# Shaping a nanobody against a rhodanese domain-containing protein

An arginine extends from a strand of the target, offering both a positive tip and a hydrocarbon stem to pack against. The target is a rhodanese domain-containing protein from Alphaproteobacteria, and the binder is a nanobody. All structures and binding outcomes here are computed, not measured.

Target: MSMTFSIGPAKLWRKIGTAPAPVIVDVRRPEDIEASNGLLPGSAARDPRDAETWTFERSTGPIVIVCEQGHERSQMAAAHLRARGLDACVLEGGYEAWRAATLPMIDRATALRIAPTSPSLWVTRRRPKIDRVACPWLIKRFIDPQARFLFVDPPNVPAVARESGAIPFDIEGVELSHEGERCSFDTMLKLFGLKNEPSLARLALIVRGADTARPDLAAEAVGLHAVSLGLSALSGDDDHGLLRHGFVVYDALFAWLRYAADERHNWPAKAA

Starting nanobody: EVQLVESGGGLVQAGGSLRLSCVASGIKIDGDLLAWYRQPPGNERDWVATIFLDKLIYADSVKGRFTVSRDNAKNTLYLQMNSLEPEDTATYYCWDSDDNIWGQGTLVTVSS

Predicted structure:
């Protein structure tokens, strides 16, 4: 429930990367979005003139409307949604406040080139493990919360991608794959503009360490590796169940990194 | 109360056809990513076909022989299986990705 019909940029950022993900609707004019080349992570553009007819999947979080400055355009769209009984609020100060706070943004040009539509459809080889679980987690939490995933036999991946438009990842010969000593998770962070976010950067070291047999990169890599193999063993042929349980692991790791990095020196729960 | 119920399995001779149905209750399947999987006896579950929006996607082993479709008014997913081969013998499951539910399965046996 929105407390004041608005939410500040820092508070919204703390909800991004969690389950359930916030629903973020960007109602800026198309020309303004293009000129800025930045998207809030997990956001989708919609025409506010259609707000009375927008549909949403079952949501347990607020719908956050983003315009340029948080004024009339977003407030009117949010009001239409509230009149329909939906929990809607505006981003305080809009896109400009987000940029001024130097919060993470998706590189729009890259996002349109790689995943131009939502819901996006992604494909990789069956029996996902470390990298092929981490990448879907990043996509669902930061790029497209409506993303769907296919896990197919390796020879089928290129054909499925060509014939359906599904976006291939973590296979040989595709853009979203291993690059040198870095794994596909690293490549996605770089391409989508998230590489320098501190908690994601730390998570990337853990994932890379576990995925590339480099436990020296992060102490947690050994643990992630063991848990990931255990999940794979428990899941058998159920790749989507594996993904779902793996998301819990990544949600917990990210929450730990986000809170531990802030609290390692003086954890508030112990002080209170 | 949310269920997917498959039907239409049975014994058929090689070269024959079957149509499987998967009726959803407690949810609406319109717009969902829906799939058919199959589990041959003693083997792991294999992906067969997916329907998502206007996209119909098939495993190579069934392409050209199987057709996935849905009827949103009847809340039902279908798999039309033609030119059946003994290797198609399996328990067939439908799956709704959006609600993460599986049906109970329907057995298809293809005799040579």
């Amino acid at each position: 429930m929105s407390m004041t019909f608005s939410i500040g940029p820092a508070k919204l950022w703390r909800k991004i990367g969690t389950a359930p993900a916030p629903v973020i609707v960007d109602v800026r004019r198309p020309e303004d979005i293009e000129a800025s080349n930045g998207l809030l992570p997990g956001s989708a553009a919609r025409d506010p003139r259609d707000a009375e007819t927008w549909t949403f999947e079952r949501s347990t979080g607020p719908i956050v409307i983003v315009c340029e400055q948080g004024h009339e355009r977003s407030q009117m769209a949010a009001a239409h949604l509230r009149a329909r009984g939906l929990d809607a609020c505006v981003l305080e100060g809009g896109y400009e406040a987000w940029r001024a706070a130097t919060l993470p943004m998706i590189d729009r040009a890259t996002a349109l080139r790689i995943a131009p539509t939502s819901p996006s459809l992604w494909v990789t080889r069956r029996r996902p493990k470390i990298d092929r679980v981490a990448c879907p987690w990043l996509i669902k939490r930061f790029i497209d919360p409506q993303a769907r995933f296919l896990f197919v036999d390796p020879p089928n991946v290129p054909a499925v991608a060509r014939e359906s438009g599904a976006i291939p990842f973590d296979i040989e010969g595709v853009e979203l794959s291993h690059e040198g000593e870095r794994c596909s998770f690293d490549t996605m962070l770089k391409l989508f503009g998230l590489k320098n976010e501190p908690s994601l950067a730390r998570l990337a070291l853990i994932v890379r360490g576990a995925d590339t047999a480099r436990p020296d990169l992060a102490a947690e890599a050994v643990g992630l590796h063991a848990v990931s193999l255990g999940l794979s063993a428990l899941s058998g042929d159920d790749d989507h169940g594996l993904l779902r349980h793996g998301f819990v692991v990544y949600d917990a790791l990210f929450a730990w990194l986000r809170y531990a990095a802030d609290e390692r020196h003086n954890w508030p729960a112990k002080a209170a | 109360e949310v269920q997917l119920v498959e039907s239409g399995g049975g014994l058929v001779q090689a070269g024959g056809s079957l149509r499987l149905s998967c009726v959803a209750s407690g949810i609406k399947i319109d717009g969902d990513l829906l799939a058919w999987y199959r589990q041959p006896p003693g083997n792991e579950r294999d992906w067969v076909a997916t329907i998502f929006l206007d996209k119909l996607i098939y495993a190579d082993s069934v392409k050209g022989r199987f057709t996935v479709s849905r009827d949103n008014a009847k809340n039902t997913l279908y798999l039309q299986m033609n030119s059946l081969e003994p290797e198609d013998t399996a328990t067939y499951y439908c799956w709704d990705s959006d609600d993460n539910i599986w049906g109970q399965g329907t057995l298809v046996t293809v005799s040579s």

Numbering runs sequentially along each chain, not by an antibody scheme. That arginine is the target's R148. Each step makes swaps in the working design, the best nanobody so far, and is judged against it.

## Step 1: D98W and D99Y

Q: Should D98W with D99Y be considered a gain-of-binding variant?

A: No, predicted binding falls sharply. These CDR3 aspartates form salt bridges, D98 with target R148 and D99 with target R58, though D98 also sits near the target's like-charged E57. With aromatics there, no reliable pose emerges, perhaps because both bridges are forfeited.

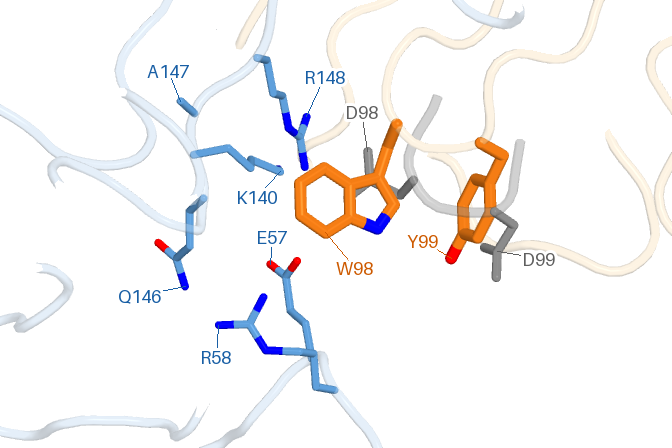
D98W and D99Y near target E57, R58 and R148, with old side chains gray, new ones orange and target residues blue. The close-ups each come from a single predicted structure, whose polar contacts are dashed; the text follows the consensus of the predictions, so the two can differ.

## Step 2: A59E

Q: Good or bad for binding: A59E?

A: Good, by prediction. In CDR2, alanine makes no steady contact, while glutamate grazes target N156. So faint a touch hardly explains the gain. E59 joins the working design.

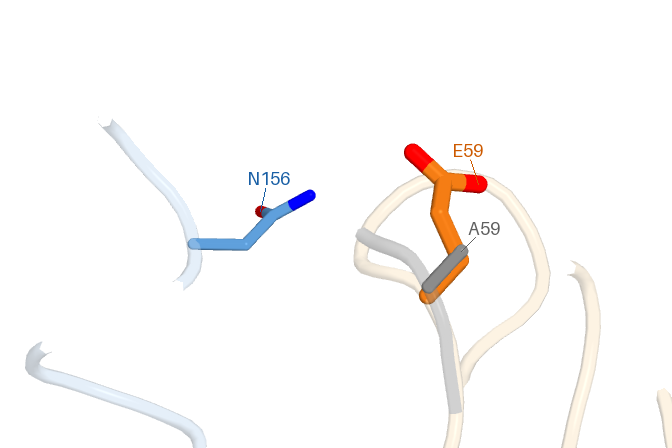
A59E beside target N156.

## Step 3: I57R

Q: How does I57R change affinity for the target?

A: It probably lowers it greatly. CDR2's I57 packs against target V160 and S164, and the arginine variant cannot be placed with confidence. A long, charged side chain likely suits this partly hydrophobic helix face poorly.

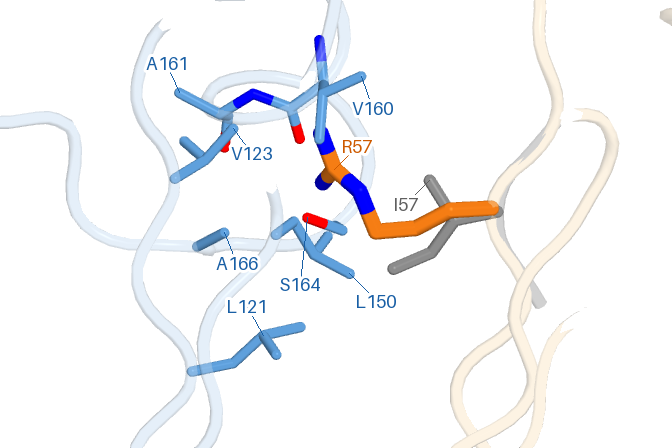
I57R, laid onto the earlier design's pose, near target L121, V160 and S164.

## Step 4: F52I and L53Y

Q: Does the F52I, L53Y variant retain less affinity than the working design?

A: Yes, far less is predicted. In CDR2, F52 rests on target P119, L121 and R148, while L53 only brushes P119. The variant's pose is uncertain. Losing the broad ring may matter, but either swap could be responsible.

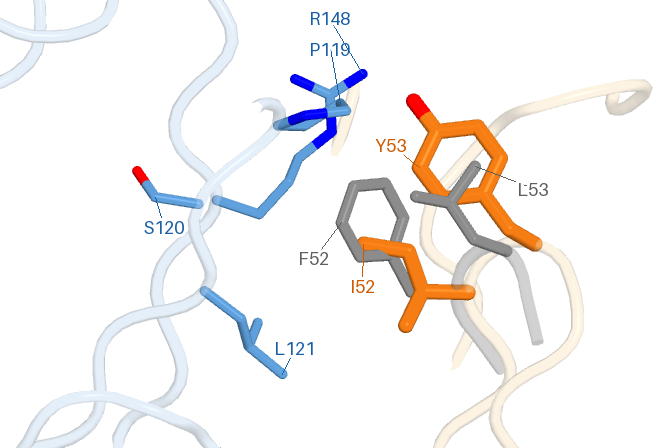
F52I and L53Y near target P119, L121 and R148.

## Step 5: L33G and D98G

Q: Does L33G with D98G count as a gain of binding?

A: No, it is a large predicted loss. CDR1's L33 packs against target R148, and D98 pairs with its charge. Glycines can do neither, which may be why no convincing pose remains.

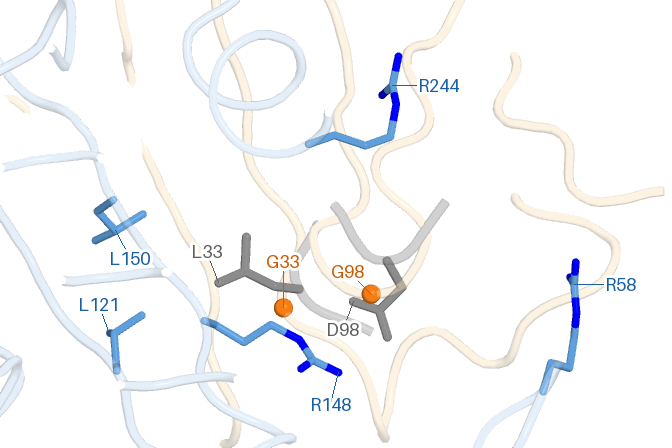
L33G and D98G near target R58, L121, R148 and L150.

## Step 6: L33A and D99S

Q: Good or bad for binding: L33A with D99S?

A: Bad, as modelled. A33 still touches target R148, but S99 loses the bridge to target R58, and D98's bridge to R148 goes too. New hydrogen bonds, from binder Y37 to target H240 and binder W102 to target D238, apparently do not compensate.

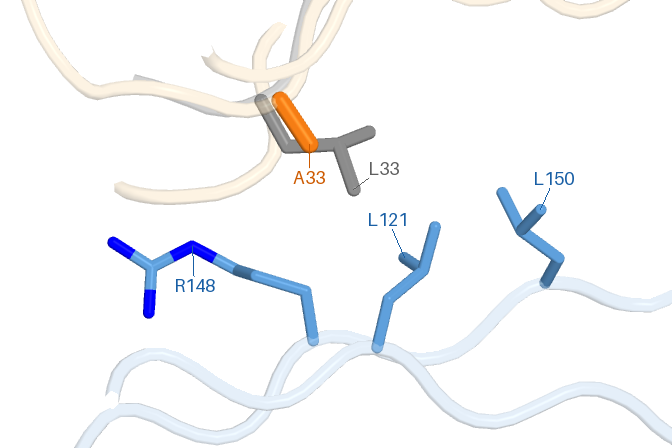
L33A near target L121, R148 and L150.

## Step 7: T50N and D99T

Q: How do T50N and D99T change affinity?

A: They probably lower it greatly. CDR2's T50 packs on target L150, and D99 bridges to target R58. The variant has no dependable pose. Asparagine is more polar and threonine lacks aspartate's charge, so either swap could be costly.

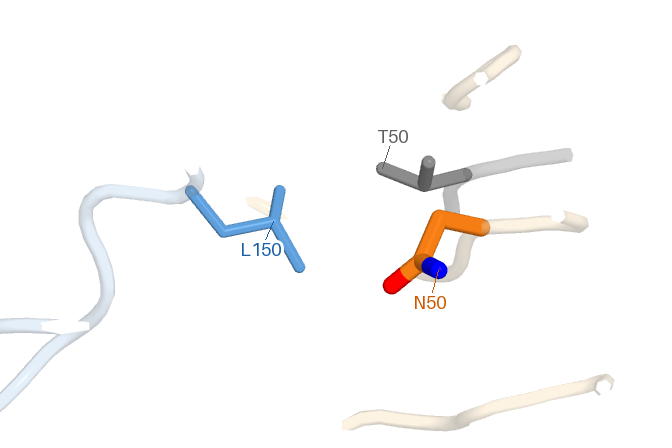
T50N beside target L150.

## Step 8: F52D and D98F

Q: Does the F52D, D98F variant retain less affinity?

A: Yes, much less is expected. An acid replaces the ring lying on target P119, L121 and R148, while a ring replaces the acid paired with R148. The pose becomes unreliable, and the two effects cannot be separated.

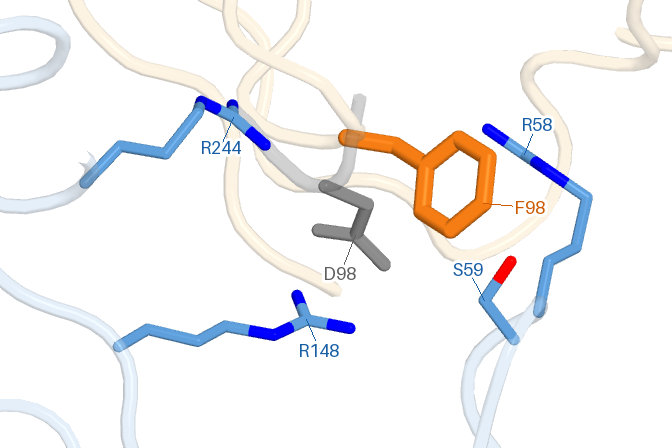
D98F near target R58, S59 and R148.

## Step 9: L33D

Q: Should L33D be considered a gain-of-binding variant?

A: No, predicted binding drops steeply. Leucine packs on target R148, and aspartate yields no trustworthy pose despite its complementary charge. This position seems to need nonpolar contact with the arginine.

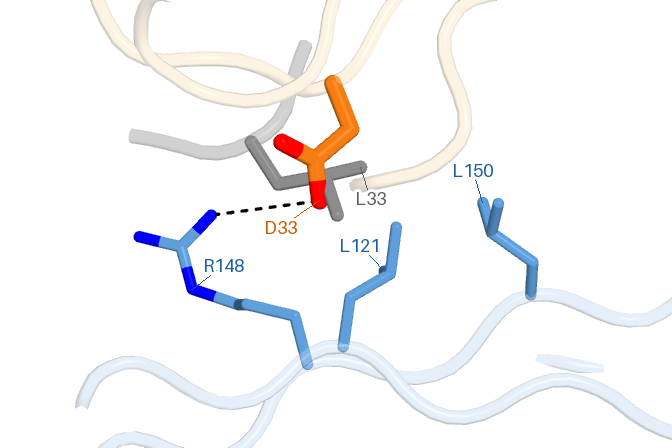
L33D near target L121, R148 and L150.

## Step 10: K28S

Q: Good or bad for binding: K28S?

A: Neither, by prediction. CDR1's K28 only skims target R58, and serine makes no steady contact, so little seems at stake. Binder D98 no longer sits close to target E57, without evident benefit. K28 stays.

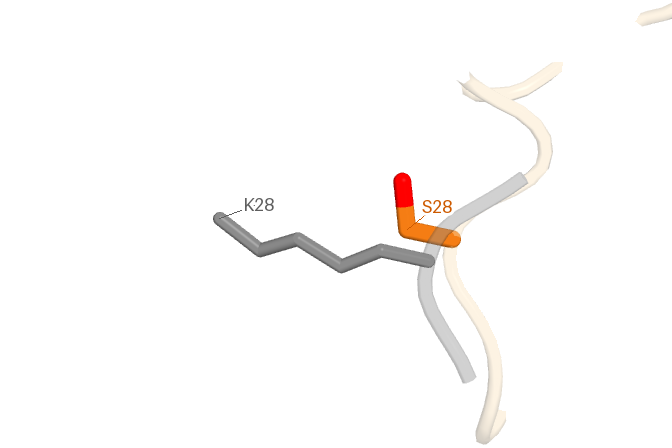
K28S, with no target residue close enough to draw.

## Step 11: F52I and E59R

Q: How do F52I and E59R change affinity?

A: They probably lower it sharply. The ring on target P119, L121 and R148 is removed, and the charge beside target N156 is reversed. No firm pose results. F52I recurs from step 4, which makes it suspect without isolating it.

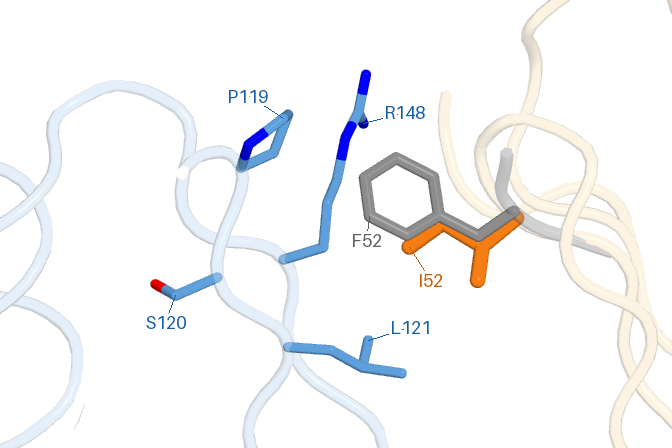
F52I near target P119, L121 and R148.

## Step 12: D98Y

Q: Does the D98Y variant retain less affinity?

A: Yes, it is predicted to retain less. Tyrosine gives up the bridge to target R148 and packs on target R58, while binder D99 loses its own bridge to R58. The new packing seems a poor trade for two charge pairs.

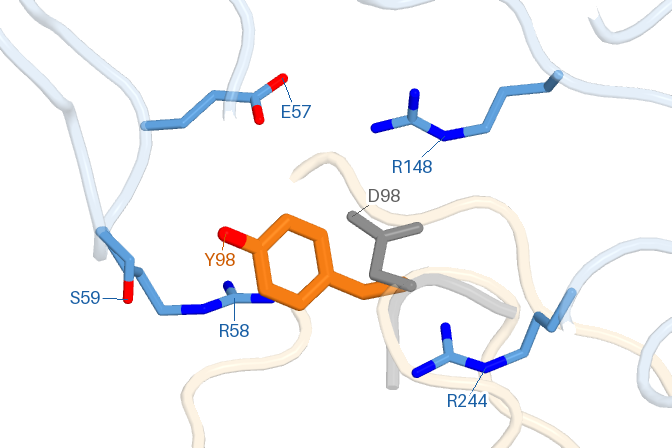
D98Y near target E57, R58 and R148.

## Step 13: F52W and N100Q

Q: Is F52W with N100Q a gain-of-binding variant?

A: Yes, it gains predicted binding. W52 keeps the packing on target P119, L121 and R148 with a larger ring. In CDR3, N100 barely reaches target R244 and its neighbours, whereas the longer Q100 hydrogen-bonds to R244. Hydrogen bonds also appear from binder Y37, K55 and D60 to target H240, S164 and N156, respectively. Neither swap can be credited alone, and both enter the working design.

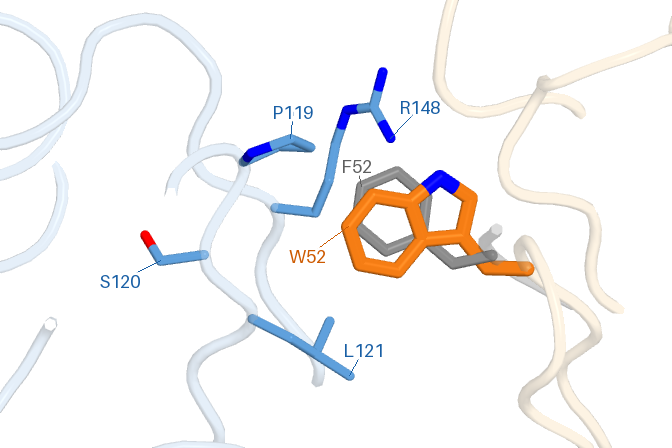
F52W near target P119, L121 and R148.

## Step 14: K28Y and I57L

Q: Good or bad for binding: K28Y with I57L?

A: Bad, in the prediction. Y28 keeps a backbone hydrogen bond that K28 now makes to target R58. L57 still packs on target S164 but loses V160, and binder K55 loses its hydrogen bond to S164. Isoleucine's shape may fit better, though K28Y could contribute.

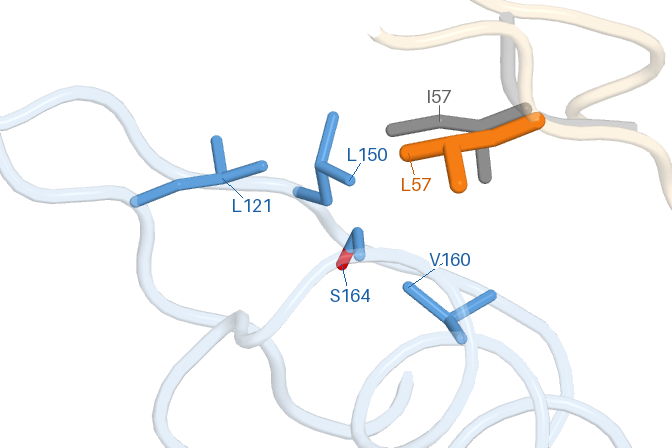
I57L near target V160 and S164.

## Step 15: L53Q and S97D

Q: How do L53Q and S97D change affinity?

A: They probably raise it. L53 has no steady contact by now, and Q53 just grazes target P119. In CDR3, S97 barely meets target R148, whereas D97 forms a salt bridge with it alongside D98. That bridge is a plausible, though unisolated, cause. Binder K28's backbone bond to target R58 is lost. Both swaps are kept.

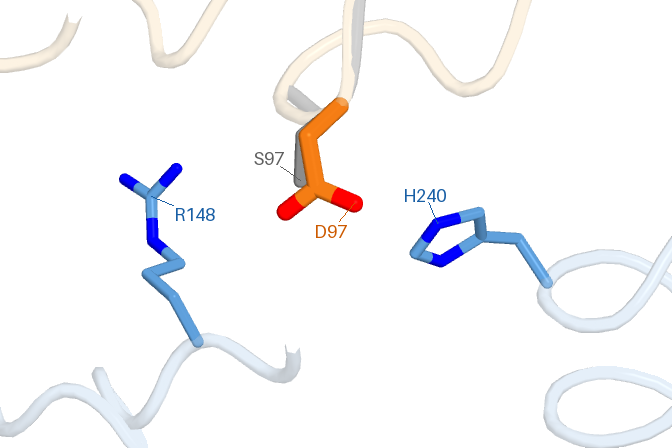
S97D near target R148 and H240.

## Step 16: D98Y

Q: With D97 present, does the D98Y variant retain less affinity?

A: Yes, far less is predicted. Y98 packs on target E57 and R58 and hydrogen-bonds to the backbone of target R58 and S59, but surrenders the bridge to R148. Apparently neither these contacts nor D97 can replace that charge pair.

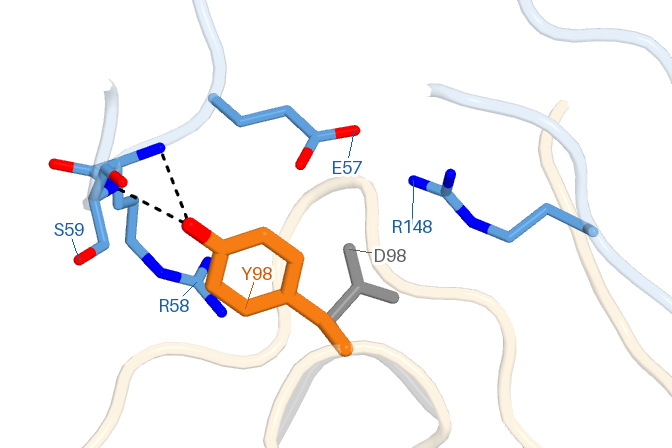
D98Y near target E57, R58, S59 and R148.

## Step 17: I57W and E59S

Q: Should I57W with E59S be considered a gain-of-binding variant?

A: No, it loses much predicted binding. W57 keeps target V160 and S164, adds L121 and hydrogen-bonds to S164, while S59 grazes target N156 as E59 did. However, binder K55 loses its bond to S164 and binder D60 its packing on N156. The bulky ring may disturb its neighbours, but the contacts do not fully explain so large a drop.

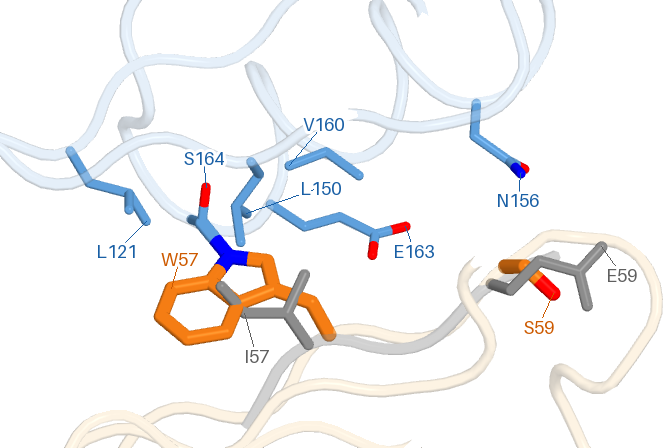
I57W and E59S near target L121, N156, V160 and S164.

## What this target wants

The best design comes from step 15 and carries F52W, L53Q, A59E, S97D and N100Q. It is predicted to bind far better than the start, with a confidently modelled interface.

Final nanobody: EVQLVESGGGLVQAGGSLRLSCVASGIKIDGDLLAWYRQPPGNERDWVATIWQDKLIYEDSVKGRFTVSRDNAKNTLYLQMNSLEPEDTATYYCWDDDDQIWGQGTLVTVSS

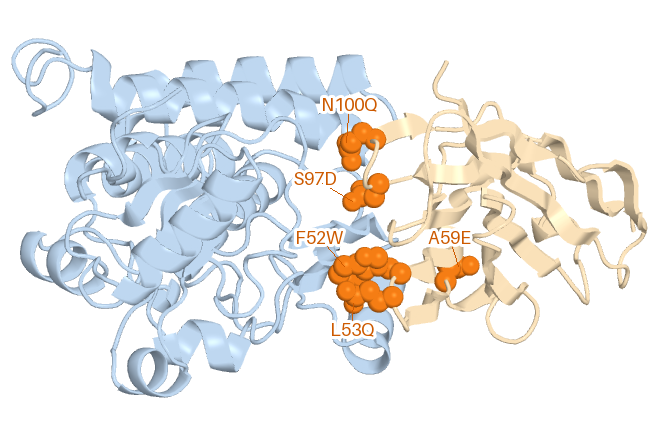
The final complex, with the target pale blue, the binder pale orange and side chains that differ from the start as orange spheres.

The predictions favor surrounding target R148 with leucine at binder position 33, a large aromatic at 52 and aspartates at 97 and 98. Nearby, they favor binder T50 on target L150, isoleucine at 57 on target V160 and S164, glutamate at 59, and glutamine at 100 reaching target R244.

The unedited framework also carries the modelled interface. Binder E44 and D46 pair with target R126 and R127, binder R45 with target D237, and binder K63 with target E163, while binder W47 packs on target V152 and V160.

The predictions argue against an acid at binder 33, arginine at 57 and tyrosine at 98. From paired swaps only, they also caution against shrinking 33 or 52, other replacements at 57, and removing the charge at 99. Extra contacts alone do not ensure better predicted binding, especially when they cost a salt bridge to R148.